# Editing a minibinder against a PilZ domain protein

The target is a PilZ domain-containing protein from Pseudomonadota.

Target sequence: MTNSSVERRKKTRLQCSEGFSASKLNNGTNEFELTSINYTHDGIALFKPQPLPDIDQFEISFDYVLDGETVRIERLPCAIVHVHDSDEGVMYGAAFKLEETSAKQIEDLIRIEEDIALKASMIV

Starting binder: SEESREAIKEFLRELVQIDSAEEQFDHMKEFIKENPELVEEAIEILRQIGGLFAGLAAFFEYLLRAHQ

Every structure here is a prediction, and every statement about binding is inferred from those structures, not measured.

## L56→W and A58→D

In binder helix 4, L56 rests on target I37, while A58 has no steady contact. This mutant is predicted to bind more tightly than the start, and it becomes the reference.

W56 stays against target I37 and adds a hydrogen bond to its backbone, which leucine's side chain cannot make. D58 packs on target C16 and S17 and hydrogen-bonds to target S17 and S21. Either edit could account for the gain.

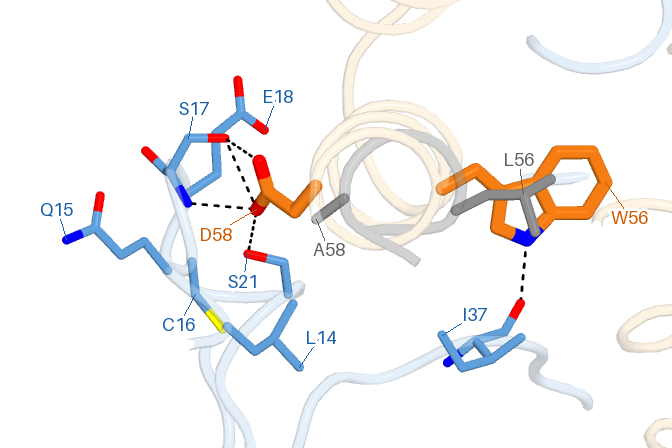
L56→W and A58→D near target I37, C16, S17 and S21, with old side chains gray, new ones orange and target residues blue. Only one of the repeated predictions is pictured each time, with dashes for its possible hydrogen bonds; the text follows the consensus of the predictions, so the two can differ.

## L12→V and A54→M

Binder L12, in helix 1, contacts target I123; A54, in helix 4, contacts target E18. Predicted verdict: destabilizing for binding. The reference stays.

V12 still reaches target I123, and M54 shifts to target S17. The shorter valine may cover its partner less well, or methionine may suit this polar patch poorly.

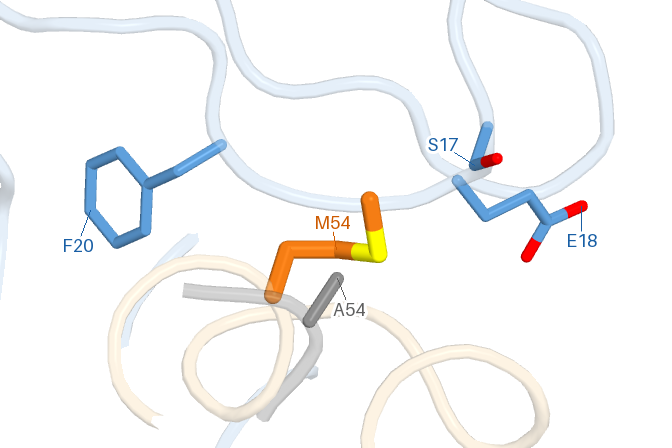
A54→M beside target S17, E18 and F20.

## G51→L and F53→Y

Binder G51, in the loop before helix 4, grazes target E18, F20 and Y64. F53 lies against target K119, A120 and I123. The model estimates that these edits greatly diminish binding, so both are dropped.

The mutant cannot be placed on the target with confidence. Leucine may crowd the turn, or tyrosine's hydroxyl may disturb a largely nonpolar contact.

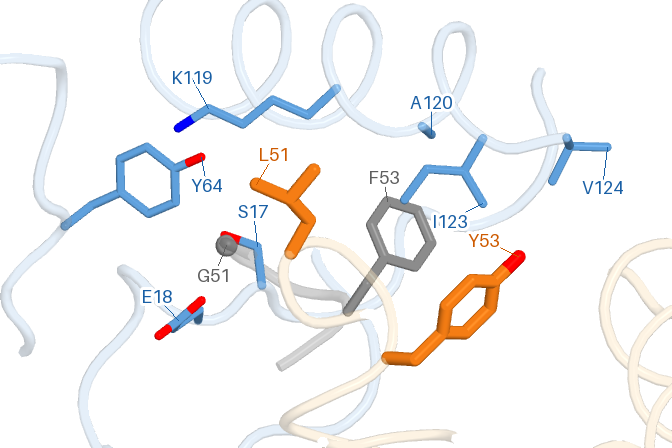
G51→L and F53→Y near target E18, Y64, K119, A120 and I123.

## E22→H and L52→E

Binder E22, in helix 2, leans on target H84. L52, in helix 4, nestles among target F20, I37, N38 and I116. The mutant is predicted to bind less tightly than the reference and is set aside.

Its binding pose is uncertain. Burying a charge among mostly hydrophobic residues at position 52 is a plausible cost, though H22 may contribute.

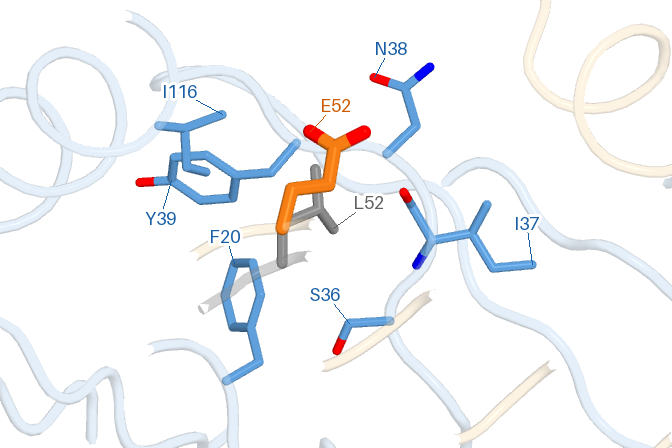
L52→E among target F20, I37, N38 and I116.

## W56→F and F59→M

Binder W56 packs and hydrogen-bonds at target I37, and F59 covers target I37 and F47. The predicted verdict on this pair is weaker binding, so the reference holds.

Both replacements keep their packing partners, but F56 lacks the indole NH and loses the backbone hydrogen bond. Flexible methionine may also cover the strand surface less well than a ring.

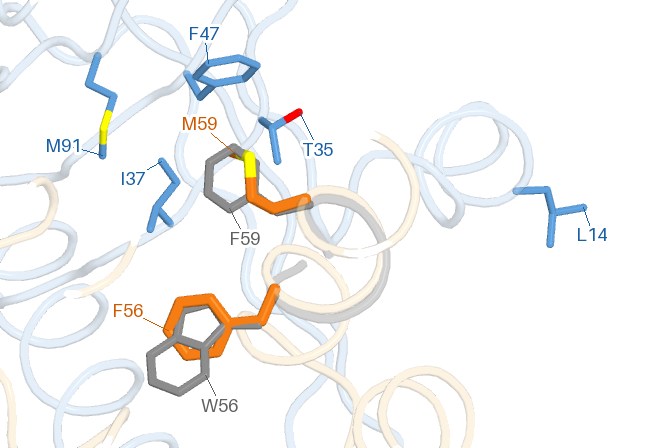
W56→F and F59→M near target I37, F47 and M91.

## D26→E

Binder D26, in helix 2, has no steady target contact. The model estimates essentially no change in binding, and the edit is not kept.

The longer E26 only brushes target H84, probably too lightly to matter.

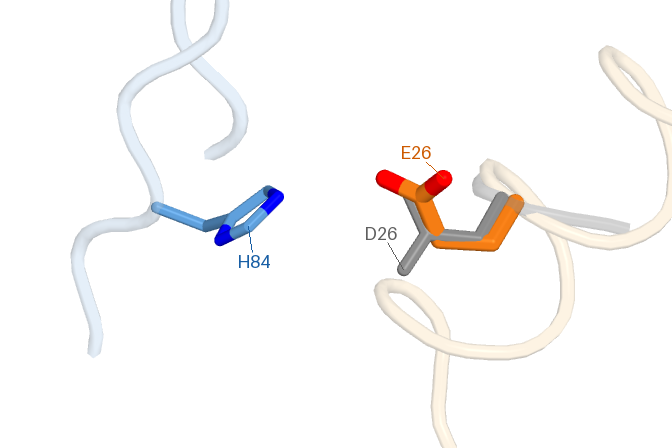
D26→E beside target H84.

## A54→K and F59→A

Binder A54 sits against target E18, and F59 against target I37 and F47. This mutant is expected to bind less tightly than the reference, which stays.

No reliable pose emerges. Removing the ring probably leaves a hydrophobic gap, and any attraction between K54 and target E18 does not rescue the pair.

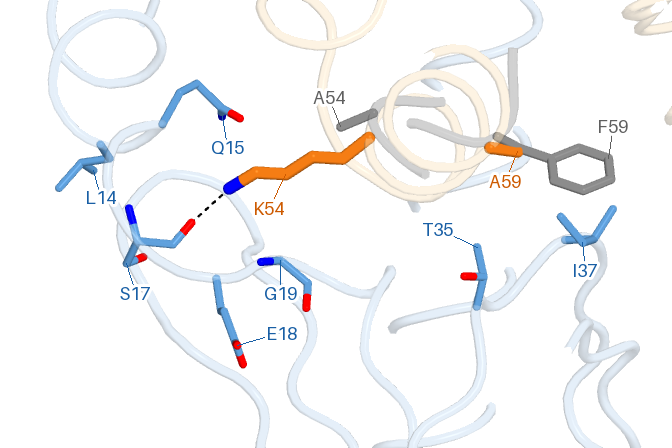
A54→K and F59→A near target S17, E18, T35 and I37.

## G55→S and L63→I

In binder helix 4, G55 skims target S21, T35 and S36, while L63 contacts target E88. Predicted verdict: stabilizing for binding. The mutant becomes the reference.

S55 lightly touches target F20, T35 and S36, and I63 stays on target E88. Binder D26 and K29 gain hydrogen bonds to target H84 and S86, and binder K33 forms a salt bridge with target E88, while D58 loses some of its contacts. A small shift in seating may explain the gain.

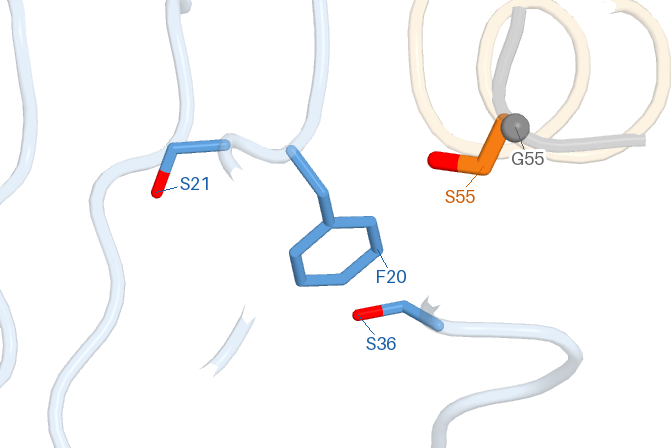
G55→S beside target F20, S21 and S36.

## L12→I and D26→E

Binder L12 packs against target I123, and D26 now hydrogen-bonds to target H84. The model estimates diminished binding, so neither edit carries forward.

Both contacts survive and offer little explanation. Since D26→E was neutral on an earlier reference, suspicion falls on I12, whose β-branched shape, like valine's, suits a helix less well than leucine's.

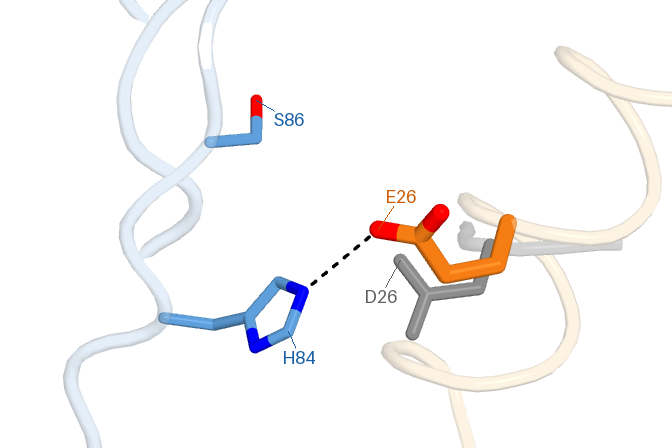
D26→E near target H84 and S86.

## K9→F and F59→M

Binder K9, in helix 1, grazes target I123 and V124; F59 lies on target I37 and F47. The mutant is predicted to bind less tightly, leaving the reference in place.

F9 makes only glancing contact with target I123. M59 trades target I37 for T35, and binder F25 loses target H84 and S86. Every replacement of F59 accompanies a predicted loss, suggesting the ring matters, though each has a partner edit.

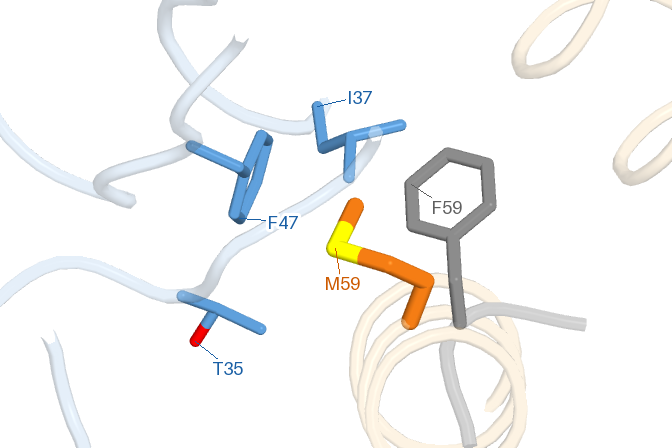
F59→M near target T35, I37 and F47.

## E22→I, D26→E and A66→R

Binder E22 contacts target H84 and M91, D26 hydrogen-bonds to target H84, and A66, late in helix 4, has no steady partner. The predicted verdict is stronger binding, and all three edits enter the reference.

I22 keeps both partners with a nonpolar side chain that plausibly suits methionine better. E26 retains the hydrogen bond. R66 reaches an acidic target loop, bonding to the D87 backbone and packing on E88. The edits' shares cannot be separated.

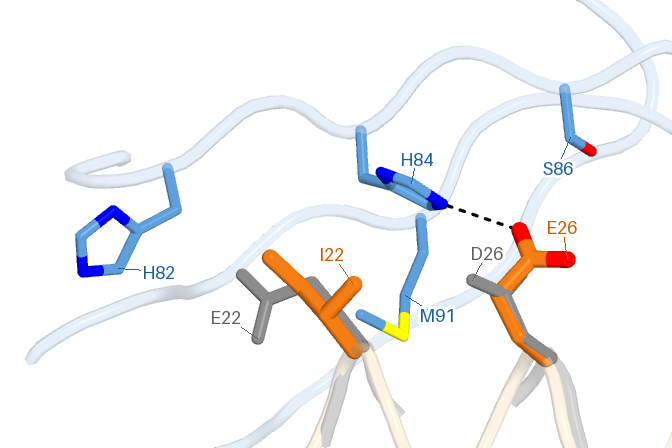
E22→I and D26→E near target H84, S86 and M91.

## G50→L and F53→Q

Binder loop residue G50 brushes target K119, and F53 covers target K119, A120 and I123. The model estimates a large drop in binding, so the mutant is discarded.

L50 gains packing on target E18 and K119, but Q53 only skims target A120 and I123. Losing aromatic cover over this target helix is a likely cost; the loop may also need its glycine.

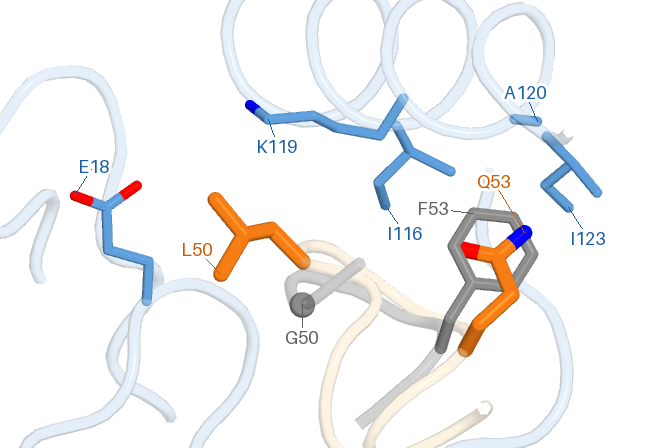
G50→L and F53→Q near target E18, K119, A120 and I123.

## G51→Y

Binder G51 lies close to target E18, G19, F20, Y64 and K119, touching each lightly. Taken alone, this edit is expected to make binding far weaker, and it is not kept.

Y51 packs on target Y64 and K119, but its binder neighbor L52 loses target I37 and N38. As with leucine here, the turn probably cannot accommodate the bulk.

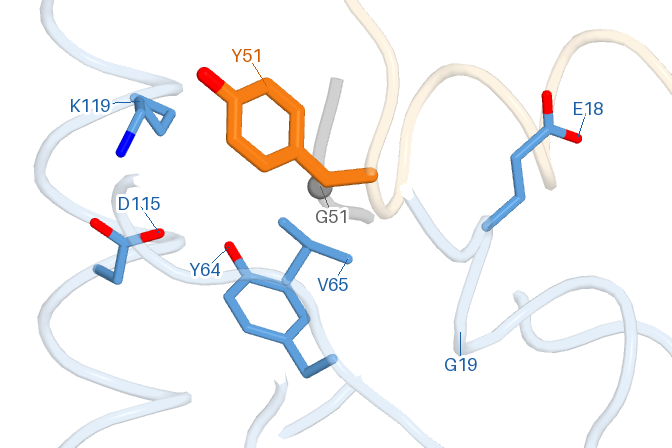
G51→Y among target E18, G19, Y64 and K119.

## F53→L and A54→H

Binder F53 spans target K119, A120 and I123, while A54 now lacks a steady contact. Predicted verdict: strongly destabilizing for binding. The reference stays.

L53 retains only target I123, and H54 meets target E18. Together with the tyrosine and glutamine mutants, this suggests position 53 needs both a broad ring and a nonpolar tip, although no mutant isolates it.

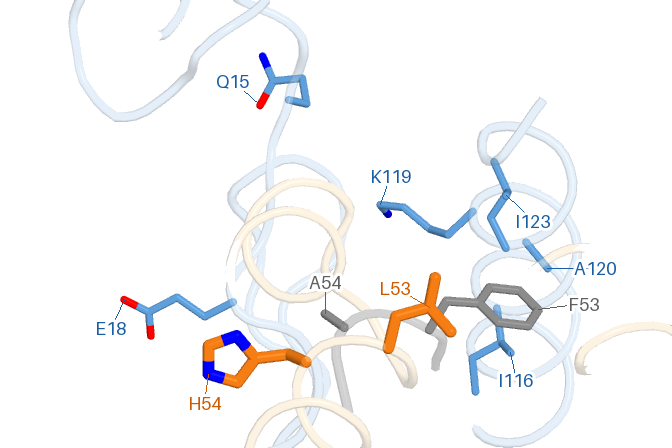
F53→L and A54→H near target E18, K119, A120 and I123.

## R66→F

Binder R66 hydrogen-bonds to the backbone of target D87 and leans on target E88. The model estimates that this edit boosts binding, making the mutant the reference.

F66 gives up the hydrogen bond but packs on both residues, and binder H67 gains packing on target E88. Despite the loop's negative charge, a flat ring may cover it better than a flexible cation.

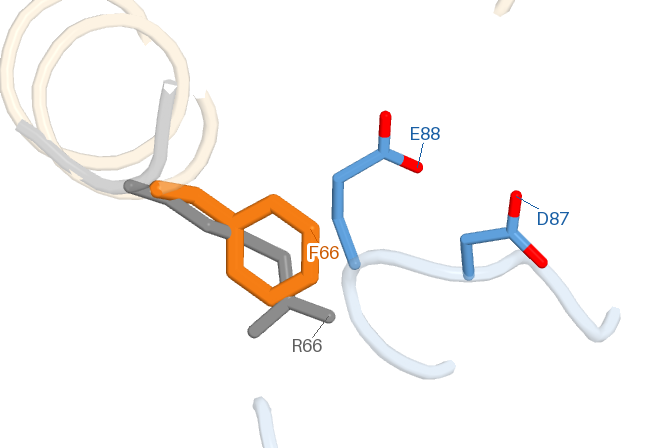
R66→F beside target D87 and E88.

## Q24→I and F66→R

Binder Q24, in helix 2, hydrogen-bonds to target N38; F66 rests on target D87 and E88. The mutant is expected to bind about as tightly as the reference, which is retained.

I24 loses the bond and grazes target I37 and N38, while R66 regains its backbone bond. New packing of binder A21 on target M91 and binder M28 on target I37 may offset the return to arginine.

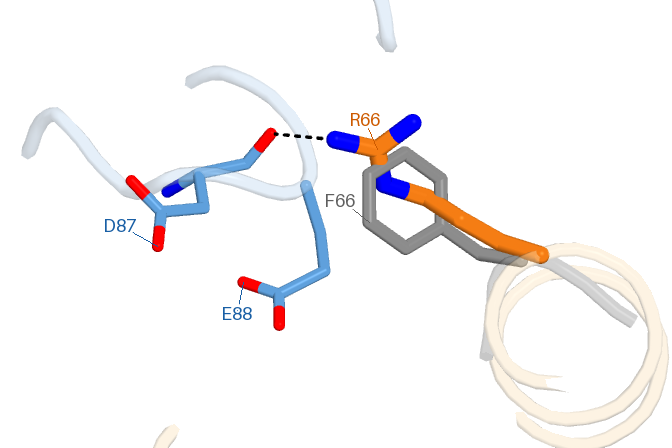
F66→R beside target D87 and E88.

## A57→G

Binder A57, in helix 4, makes no steady contact with the target. The predicted verdict is neutral for binding, and alanine stays.

G57 also lacks a partner, so removing the methyl group probably matters little to the interface.

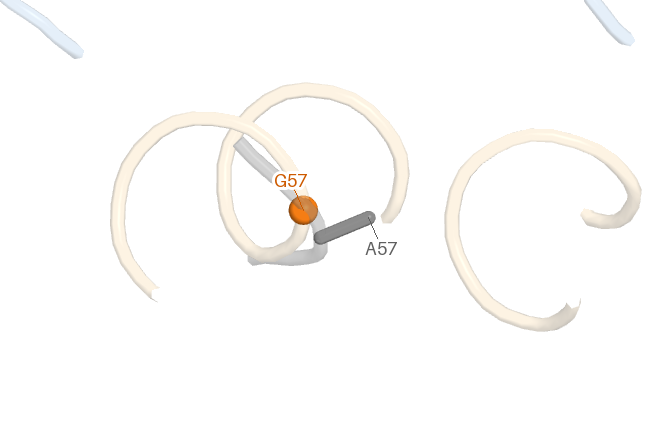
A57→G, with no target residue close enough to be drawn.

## Q24→I and H27→F

Binder Q24 bonds to target N38, while H27, also in helix 2, has no steady target partner. The model estimates sharply diminished binding, and both edits are dropped.

I24 again loses the bond, and F27 finds no partner. Binder R13, V16 and I22 lose packing on target I123, A120 and M91, respectively, while other contacts appear. Since I24 was tolerated alongside R66, F27 may be shifting the binder's helices, but the contacts leave the size of the loss unexplained.

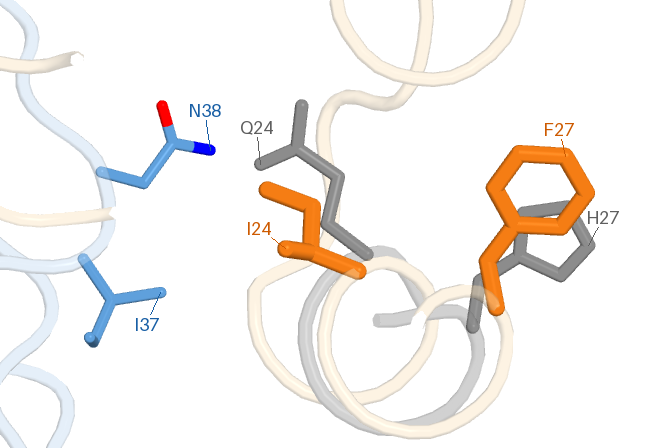
Q24→I and H27→F, with target I37 and N38.

## L52→S and Y62→W

Binder L52 sits among target F20, S36, N38 and I116. Y62, in helix 4, packs on target F47, P49 and E88 and hydrogen-bonds to the E88 backbone. This mutant is predicted to bind far less tightly, so the reference holds.

S52 keeps only target F20 and I116, probably underfilling the site. W62 keeps the packing but loses the hydrogen bond. Either loss could matter.

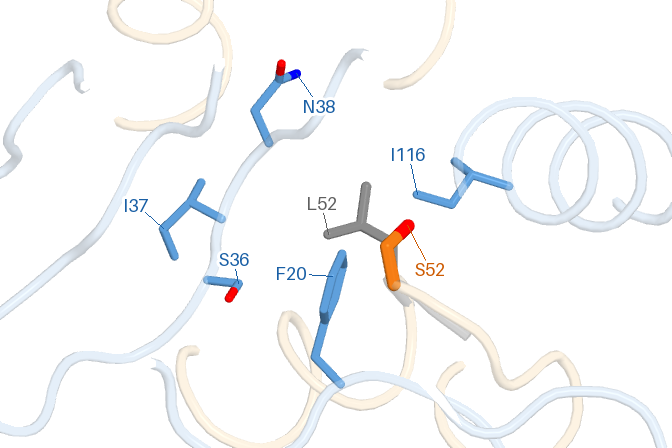
L52→S among target F20, S36, N38 and I116.

## The final design

The best design overall is the R66→F mutant, which differs from the start by E22→I, D26→E, G55→S, L56→W, A58→D, L63→I and A66→F. It is predicted to bind far better than the start, and its modelled interface is confident.

Final binder: SEESREAIKEFLRELVQIDSAIEQFEHMKEFIKENPELVEEAIEILRQIGGLFASWADFFEYILRFHQ

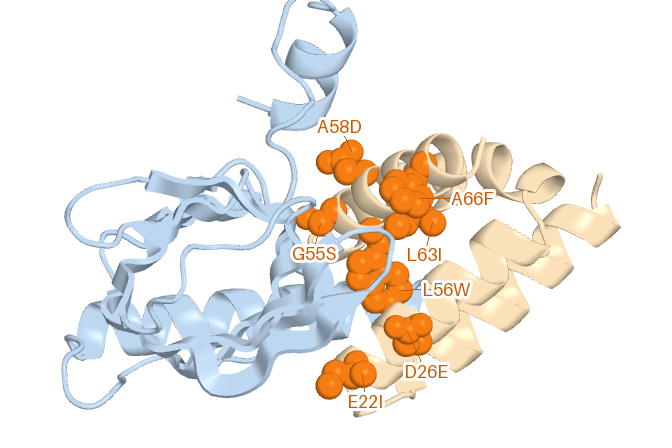
The final complex, with the target pale blue, the binder pale orange and side chains that differ from the start as orange spheres.

## What this target wants

The predictions favor a largely hydrophobic binder helix 4: leucine at 52 against target F20 and I116, phenylalanine at 53 over target K119, A120 and I123, and phenylalanine at 59 on target I37 and F47. W56 and Y62 combine ring packing with hydrogen bonds to the target backbone. At 66, phenylalanine is favored over arginine against target D87 and E88.

Binder helix 2 supports this with I22 and F25 against target H84 and M91, and with polar Q24, E26 and K29 meeting target N38, H84 and E88, respectively. Binder L12, R13, V16 and I49 hold the target's C-terminal end.

The predictions most directly disfavor bulk at binder position 51. Paired edits also argue against polar residues at 52, replacing F53 or F59, enlarging A54, β-branching at 12 and phenylalanine at 27, though those preferences are less certain because the edits were never tested singly.